The target is a TraR/DksA family transcriptional regulator.

Target sequence: MSLSNAQQENLKKRLEQMKQQIEEDLRHHNPGKLDAGAGEGDSVTNDVISHDTMAQYLHQHEEWQALQRAQARLAENIADICQECGVLIPFARLEAEPTAERCIACQEKMEAEQQRLHIHTHNSM

Starting nanobody (VHH), numbered sequentially along the chain: QLQLVESGGGLVQAGGSMRLSCAASRNIMGYIMGWHRQAPGKQRELVAKIIAERTNYADSVKGRFTISRDNTKNTVYLQMNSLKVEDTAVYYCAATRISTGKEYWGQGTQVTVSS

The two are predicted to dock like this:
């Protein structure tokens, strides 16, 4: 069963709203703006982006890329098709997670594999 | 490596029917499956494709051809009805991995429609 026209429009609007929110957040987290508050220009170490600020920037960048992929999938009429196994992703899941590109089973498999690789890497230390 | 093997082609009279099969060497659930054809002296063209339960057809075959899949047999079918001489071509099975866009092609099967 395909997404209805109304469901597609709902997802399209939500994805655009989520992108606009990230654009707004990125304007507040511009690394160059974090250095501007000092005003004297003598603080080479003050030009260094804090670890927490860089982590937020990278996370928002990853979210932006996920939103771009979701918009492309919606435009190609495959937003509700699991990219790994081809089963349909229920609208309820897409409503809750508009950037979902895997069914729950494939998402759980991927997360378990990532956790296994993380444990494997630590055990080799 | 996904391998695709077409079968079912041959000679058929105009107005007749024929079913092509494409057997895949592994699970096809994460792929866009399709049939293409190439007539002598022409470029290869898409005939039909299937993603999950969704199908798409070239205008020239709409209403006459039906693509379907059997995931338990890893097989895709093309049912061709009301065949015309202009349907004469080599028919190729193709698969595109949804997550990567990588394409896989079979060797093709000849369909000849005689008047």
């Amino acid at each position: 069963m395909s997404l209805s026209n109304a469901q597609q429009e709902n997802l399209k609007k939500r994805l655009e709203q989520m992108k606009q929110q990230i654009e707004e957040d990125l304007r507040h987290h511009n690394p160059g703006k974090l250095d501007a508050g000092a005003g004297e220009g003598d603080s080479v170490t003050n030009d260094v982006i804090s670890h927490d600020t860089m982590a937020q920037y990278l996370h928002q960048h990853e979210e932006w890329q996920a939103l771009q992929r979701a918009q492309a999938r919606l435009a190609e009429n495959i937003a509700d098709i699991c990219q790994e196994c081809g089963v349909l992703i229920p609208f309820a899941r897409l409503e809750a997670e508009p950037t979902a590109e895997r069914c729950i089973a494939c998402q759980e498999k991927m997360e378990a594999e990532q956790q296994r690789l993380h444990i494997h890497t630590h055990n080799s230390m | 490596q996904l391998q695709l093997v077409e079968s079912g082609g041959g000679l058929v009279q105009a107005g007749g029917s024929m079913r092509l099969s494409c057997a895949a060497s592994r699970n096809i659930m994460g792929y866009i499956m399709g049939w293409h054809r190439q007539a002598p002296g022409k470029q290869r063209e898409l005939v039909a494709k299937i993603i999950a339960e969704r199908t798409n057809y070239a205008d020239s075959v709409k209403g006459r051809f039906t693509i379907s899949r059997d995931n338990t047999k890893n097989t895709v079918y093309l049912q061709m009805n009301s065949l015309k001489v202009e349907d004469t071509a080599v028919y190729y099975c193709a698969a595109t991995r949804i997550s990567t866009g990588k394409e896989y092609w079979g060797q093709g099967t000849q369909v000849t429609v005689s008047s």

All structures and binding outcomes here are computational estimates, and none has been measured.

The binder's Ile98, in CDR3, rests against the target's Gln83. Does Ile98→Asn weaken predicted binding? Yes, it does, by a large margin, and the nanobody can no longer be placed reliably on the target. Asparagine is close to isoleucine in size but polar, so the loss suggests that this position needs a hydrophobic side chain. The starting nanobody remains the best design so far.

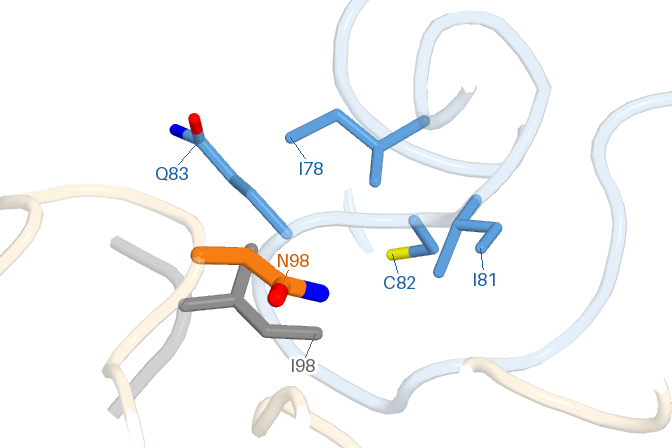
Ile98→Asn is shown with the old side chain in gray, the new one in orange, and target residues Ile78, Ile81, Cys82 and Gln83 in blue. Only one of the repeated predictions is pictured each time, with dashes for its possible hydrogen bonds; only those that persist from model to model count as bonds in the text.

The binder's Met29, in CDR1, lies against the target's Cys85, while Ile98 meets the target's Gln83. Quick sanity check on Met29→Ile with Ile98→Tyr: gain, loss, or wash? A large predicted loss, with no dependable model of the complex. Tyrosine may be too bulky, or branched isoleucine may fit less well than flexible methionine, but this design cannot separate the two effects. Neither mutation is kept.

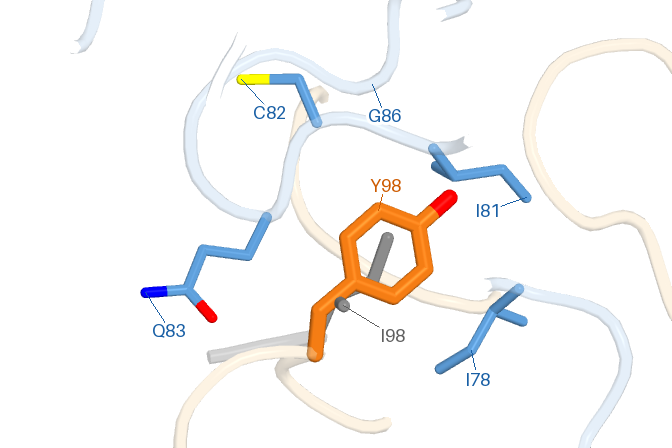
The binder's Ile98→Tyr is shown near target residues Ile78, Ile81, Cys82, Gln83 and Gly86.

The binder's Lys102, in CDR3, has no consistent partner on the target, whereas Met29 touches the target's Cys85. So if I introduce Met29→Ile and Lys102→Glu, does binding go down? Yes, it is predicted to drop. The binding geometry is too uncertain to say whether the reshaped side chain or the reversed charge is responsible, and both mutations are set aside.

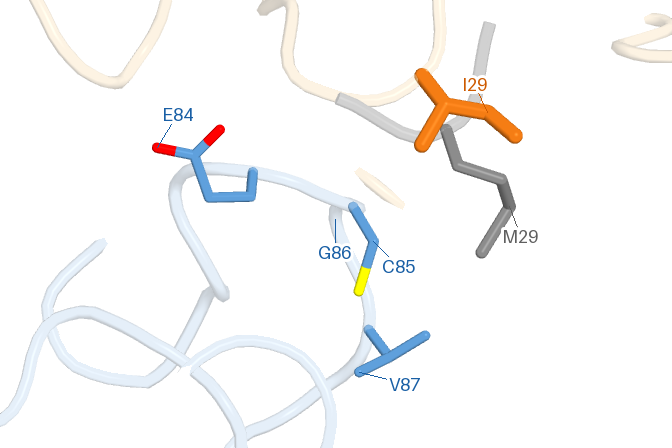
The binder's Met29→Ile is shown beside target residues Glu84, Cys85, Gly86 and Val87.

The binder's Gly30, in CDR1, only grazes the target loop running from Gln83 to Gly86. Does Gly30→Phe weaken predicted binding? Yes, severely, and no trustworthy arrangement of the two proteins emerges. Glycine has no side chain, so a plausible reading is that an aromatic ring needs more room than this loop leaves. Gly30 stays in the best design so far.

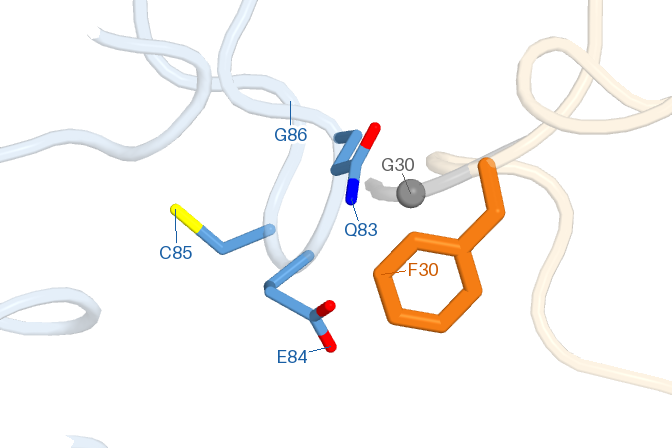
The binder's Gly30→Phe is shown with target residues Gln83, Glu84, Cys85 and Gly86.

The binder's Ser99, in CDR3, sits against the target's Gln83, part of the stretch that the binder's Gly30 skims. Is Gly30→Ser with Ser99→His a gain, a loss, or a wash? A predicted loss. Both mutations add bulk near the same target loop, but without a reliable model of the contacts, neither can be singled out as the cause. Neither is carried forward.

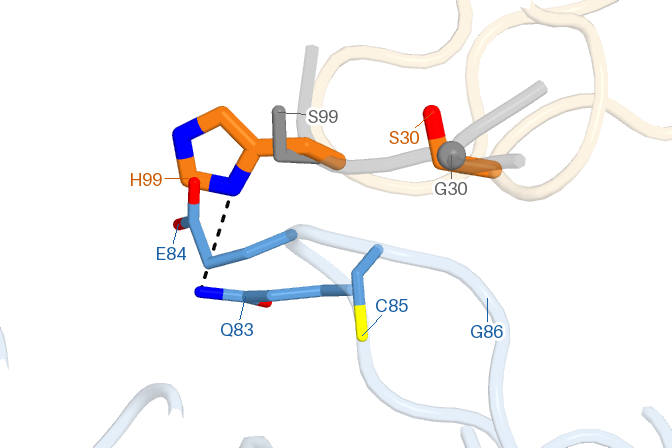
The binder's Gly30→Ser and Ser99→His are shown along target residues Gln83 to Gly86.

The binder's Ser99 has the target's Gln83 as its only partner. So if I introduce Ser99→Arg alone, does binding go down? No, it holds about steady in the prediction. Arginine keeps the contact with Gln83 and adds a salt bridge to the target's Glu84, while the binder's Arg97 gains a hydrogen bond to the backbone of Gln83.

Extra contacts need not make a better design. Arg97 already pairs with the target's Glu84 in the starting nanobody, so a second positive charge may add too little to repay the cost of ordering a long side chain. The best design so far keeps Ser99.

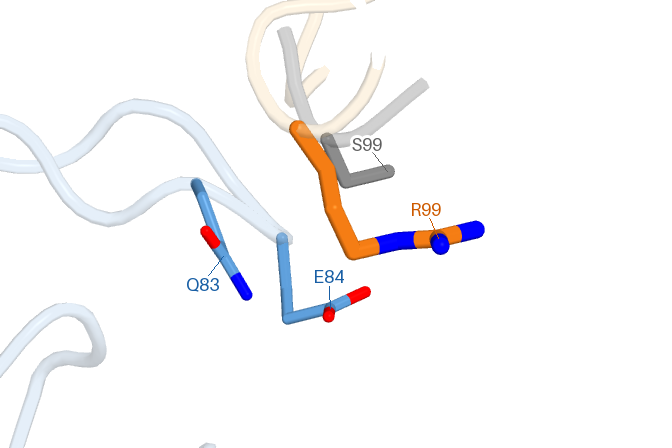
The binder's Ser99→Arg is shown next to target residues Gln83 and Glu84.

Back in CDR1, the binder's Gly30 makes only glancing contact with target residues Gln83 to Gly86. Does Gly30→Pro weaken binding? No, it is predicted to strengthen it. Proline settles against the target's Cys85, and the binder's neighboring Met29 shifts from Cys85 to the target's Gly86. The compact ring probably supplies nonpolar surface where space is limited. Because proline restricts the backbone, it may also hold CDR1 in a shape suited to binding. This becomes the best design so far.

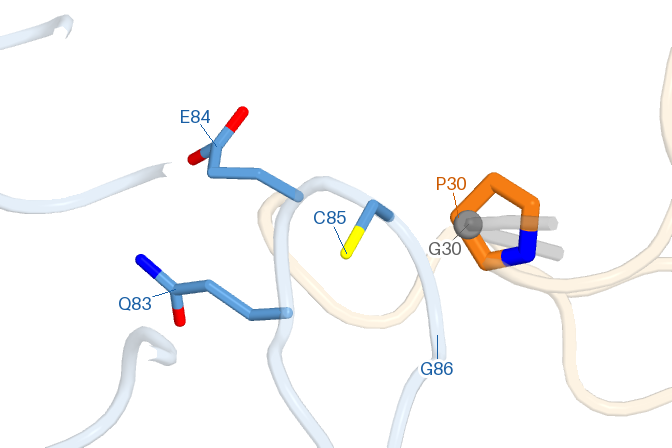
The binder's Gly30→Pro is shown beside target residues Gln83, Glu84, Cys85 and Gly86.

The binder's Pro30 now leans on the target's Cys85. Quick sanity check on Pro30→Tyr: gain, loss, or wash? A large predicted loss, which leaves the nanobody's position on the target unresolved. Tyrosine fares much as phenylalanine does here, supporting the inference that a large aromatic side chain does not fit beside this loop. Pro30 is retained.

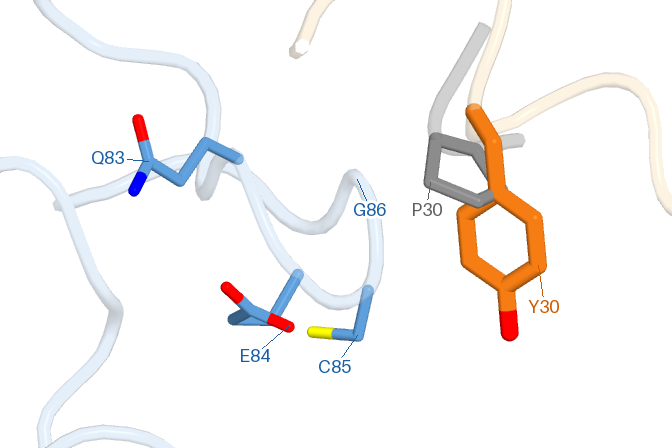
The binder's Pro30→Tyr is shown with the target loop from Gln83 to Gly86.

The binder's Thr96, in CDR3, makes no lasting contact with the target. So if I introduce Thr96→Arg, does binding go down? No, predicted binding goes up. Arginine forms a salt bridge with Glu76, on a helix of the target. Its length and positive charge probably let it engage an acidic group that threonine cannot reach. Unlike arginine at position 99, it recruits a target residue that has no salt bridge to the binder yet, which may explain the difference. The best design so far now carries Pro30 and Arg96.

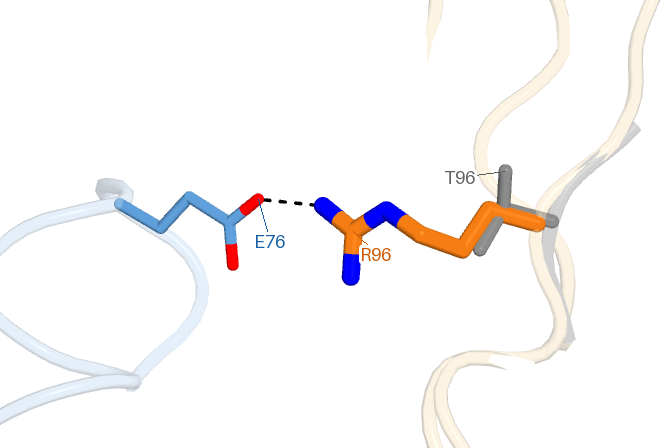
The binder's Thr96→Arg is shown with the target's Glu76.

In the best design so far, the binder's Ile98 touches both Ile78 and Gln83 of the target. Does Ile98→Val weaken predicted binding? Yes, it does. Valine still meets Gln83 but loses Ile78, and the binder's Arg54 no longer lies against the target's Ile81. Valine is hydrophobic but one carbon smaller, so it may fill this space less completely. Ile98 stays.

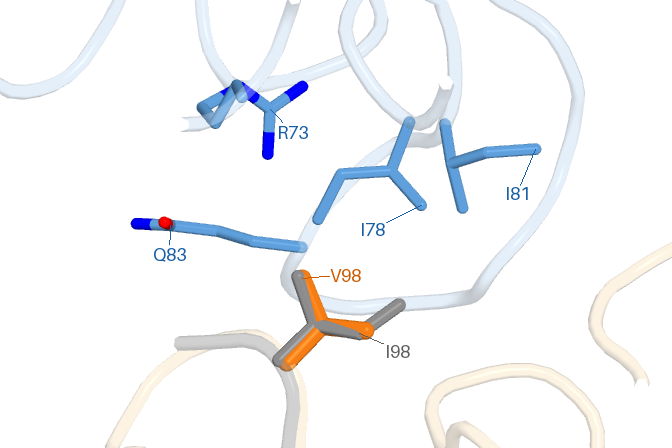
The binder's Ile98→Val is shown among target residues Arg73, Ile78, Ile81 and Gln83.

The binder's Arg54, in CDR2, forms a salt bridge with the target's Asp80. It also hydrogen-bonds to the target's Ser2 and the backbone of Asn77, and lies against Ser2 and Ile81. Is Arg54→Thr a gain, a loss, or a wash? A large predicted loss, with no convincing placement of the nanobody. Short, neutral threonine cannot form the salt bridge and probably cannot span these partners. The best design so far keeps Arg54.

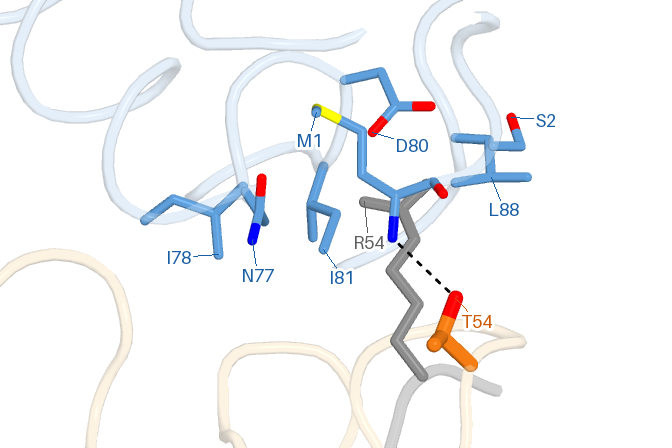
The binder's Arg54→Thr is shown with target residues including Ser2, Asn77, Asp80 and Ile81.

The binder's Ile51, in CDR2, contacts the target's Ile78 and Ile81, while its Ile98 contacts the target's Ile78 and Gln83. So if I introduce Ile51→Val and Ile98→Leu together, does binding go down? No, it is predicted to go up. Val51 keeps the contact with Ile81 and Leu98 keeps the one with Gln83, but neither retains Ile78.

These contacts do not explain the gain. The two hydrophobic side chains may fit with less strain, though neither mutation can be credited alone. The result also cautions against blaming the Ile98→Val outcome solely on losing the target's Ile78. Val51 and Leu98 join Pro30 and Arg96 in the best design so far.

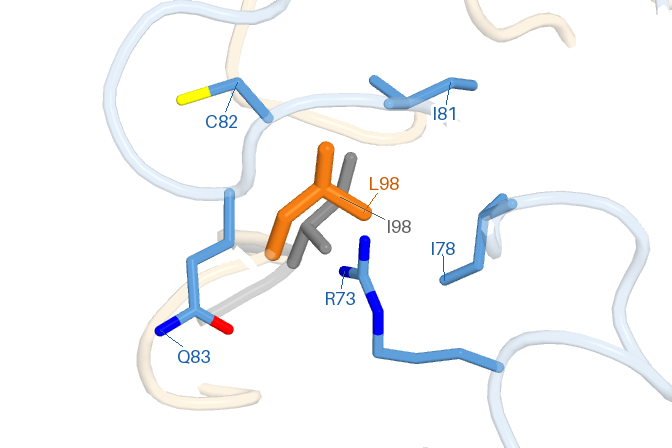
The binder's Ile98→Leu is shown near target residues Arg73, Ile78, Ile81, Cys82 and Gln83.

The binder's Pro30 still rests on the target's Cys85. Does Pro30→Gly, a return to the starting residue, weaken predicted binding? Yes, it does. Glycine again merely brushes target residues Gln83 to Gly86, and a new hydrogen bond from the binder's Arg97 to the backbone of the target's Glu84 does not make up the difference. Proline's packing, its rigidity, or both appear to matter in this background too, and Pro30 is kept.

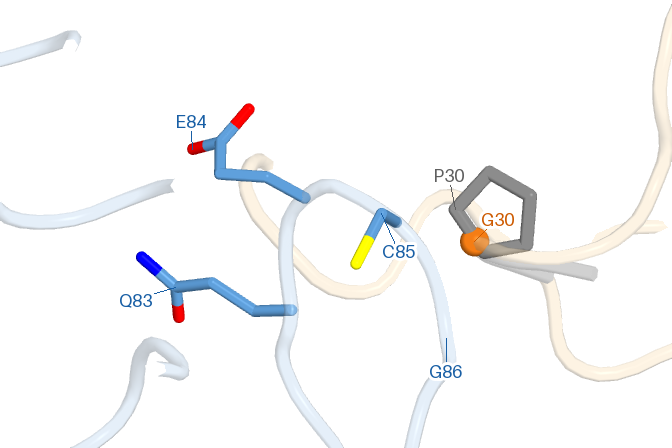
The binder's Pro30→Gly is shown alongside target residues Gln83, Glu84, Cys85 and Gly86.

The binder's Arg54 reaches across the target's Ser2, Asn77, Asp80 and Ile81. Quick sanity check on Arg54→Leu: gain, loss, or wash? A large predicted loss. Leucine lies against the target's Met1 and Asn77, but the salt bridge and hydrogen bonds are gone. Nonpolar contact seems a poor substitute at a site that offers a negative charge and hydrogen-bond acceptors. Arg54 remains.

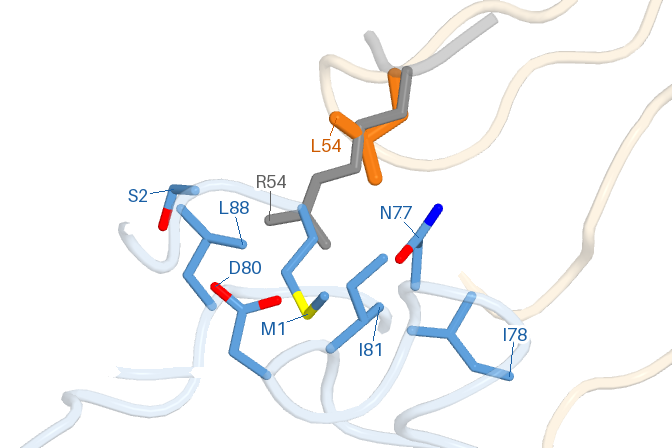
The binder's Arg54→Leu is shown with target residues including Met1, Ser2, Asn77 and Asp80.

The binder's Ile32, in CDR1, makes only faint contact with the target's Glu76 and Ile78. So if I introduce Ile32→Val, does binding go down? No, predicted binding is about unchanged. Valine just skims Glu76. The position probably contributes little to the interface, so trimming one carbon has little effect. The best design so far keeps Ile32.

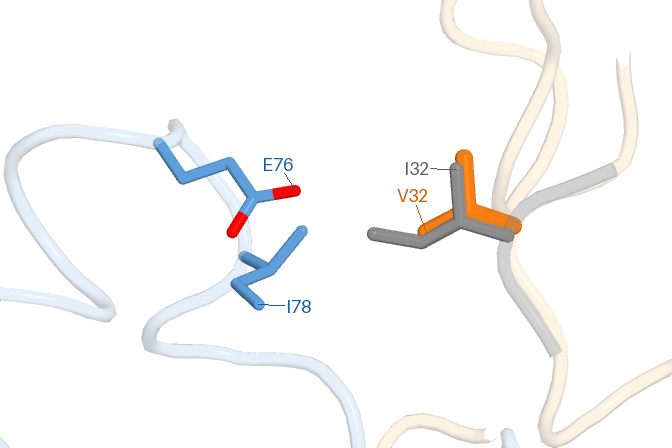
The binder's Ile32→Val is shown near target residues Glu76 and Ile78.

The binder's Arg54 combines polar bonds to the target's Ser2, Asn77 and Asp80 with packing against Ser2 and Ile81. Does Arg54→Phe weaken predicted binding? Yes, it does, though less than threonine or leucine. The ring meets the target's Met1, Ser2 and Leu88, and the binder's Pro30 shifts from the target's Cys85 to Glu84. A broad aromatic surface may recover some packing, but it cannot supply arginine's charge or hydrogen bonds. The mutation is not kept.

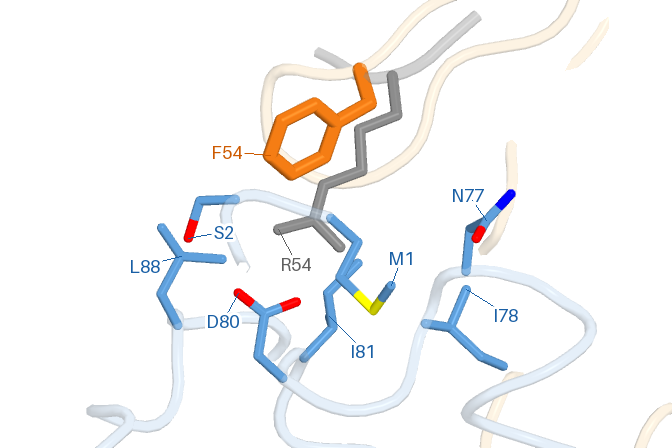
The binder's Arg54→Phe is shown with target residues including Met1, Ser2, Asp80 and Leu88.

The best design overall carries Gly30→Pro, Ile51→Val, Thr96→Arg and Ile98→Leu. It is predicted to bind far better than the starting nanobody, and its interface is modeled with confidence.

Final sequence: QLQLVESGGGLVQAGGSMRLSCAASRNIMPYIMGWHRQAPGKQRELVAKIVAERTNYADSVKGRFTISRDNTKNTVYLQMNSLKVEDTAVYYCAARRLSTGKEYWGQGTQVTVSS

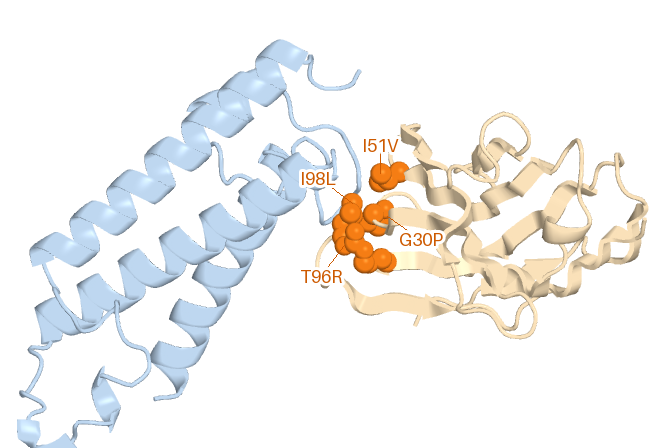
The final complex is shown with the target in pale blue, the binder in pale orange, and the side chains that differ from the start as orange spheres.

The predictions favor a binder that meets this mostly loop-built site with two well-placed arginines and closely fitting nonpolar side chains. The binder's Arg54 appears to be an anchor, engaging the target's Ser2, Asn77, Asp80 and Ile81, and every replacement tried fares worse. The binder's Arg96 adds a salt bridge to the target's helical Glu76.

Around these charges, the predictions favor proline at binder position 30, against the target's Cys85, and an aliphatic side chain the size of leucine or isoleucine at position 98, against the target's Gln83. The best pairing tried is Leu98 with Val51, which joins the binder's Ala52 against the target's Ile81. The binder's Met29 and Ser99 complete the interface at the target's Gly86 and Gln83, respectively. Ser99→Arg and Ile32→Val are tolerated but bring no predicted benefit.

On the binder, the predictions argue against aromatic rings or glycine at position 30, asparagine or a lone change to valine at position 98, and trading the charge and hydrogen bonds of Arg54 for a short or nonpolar side chain.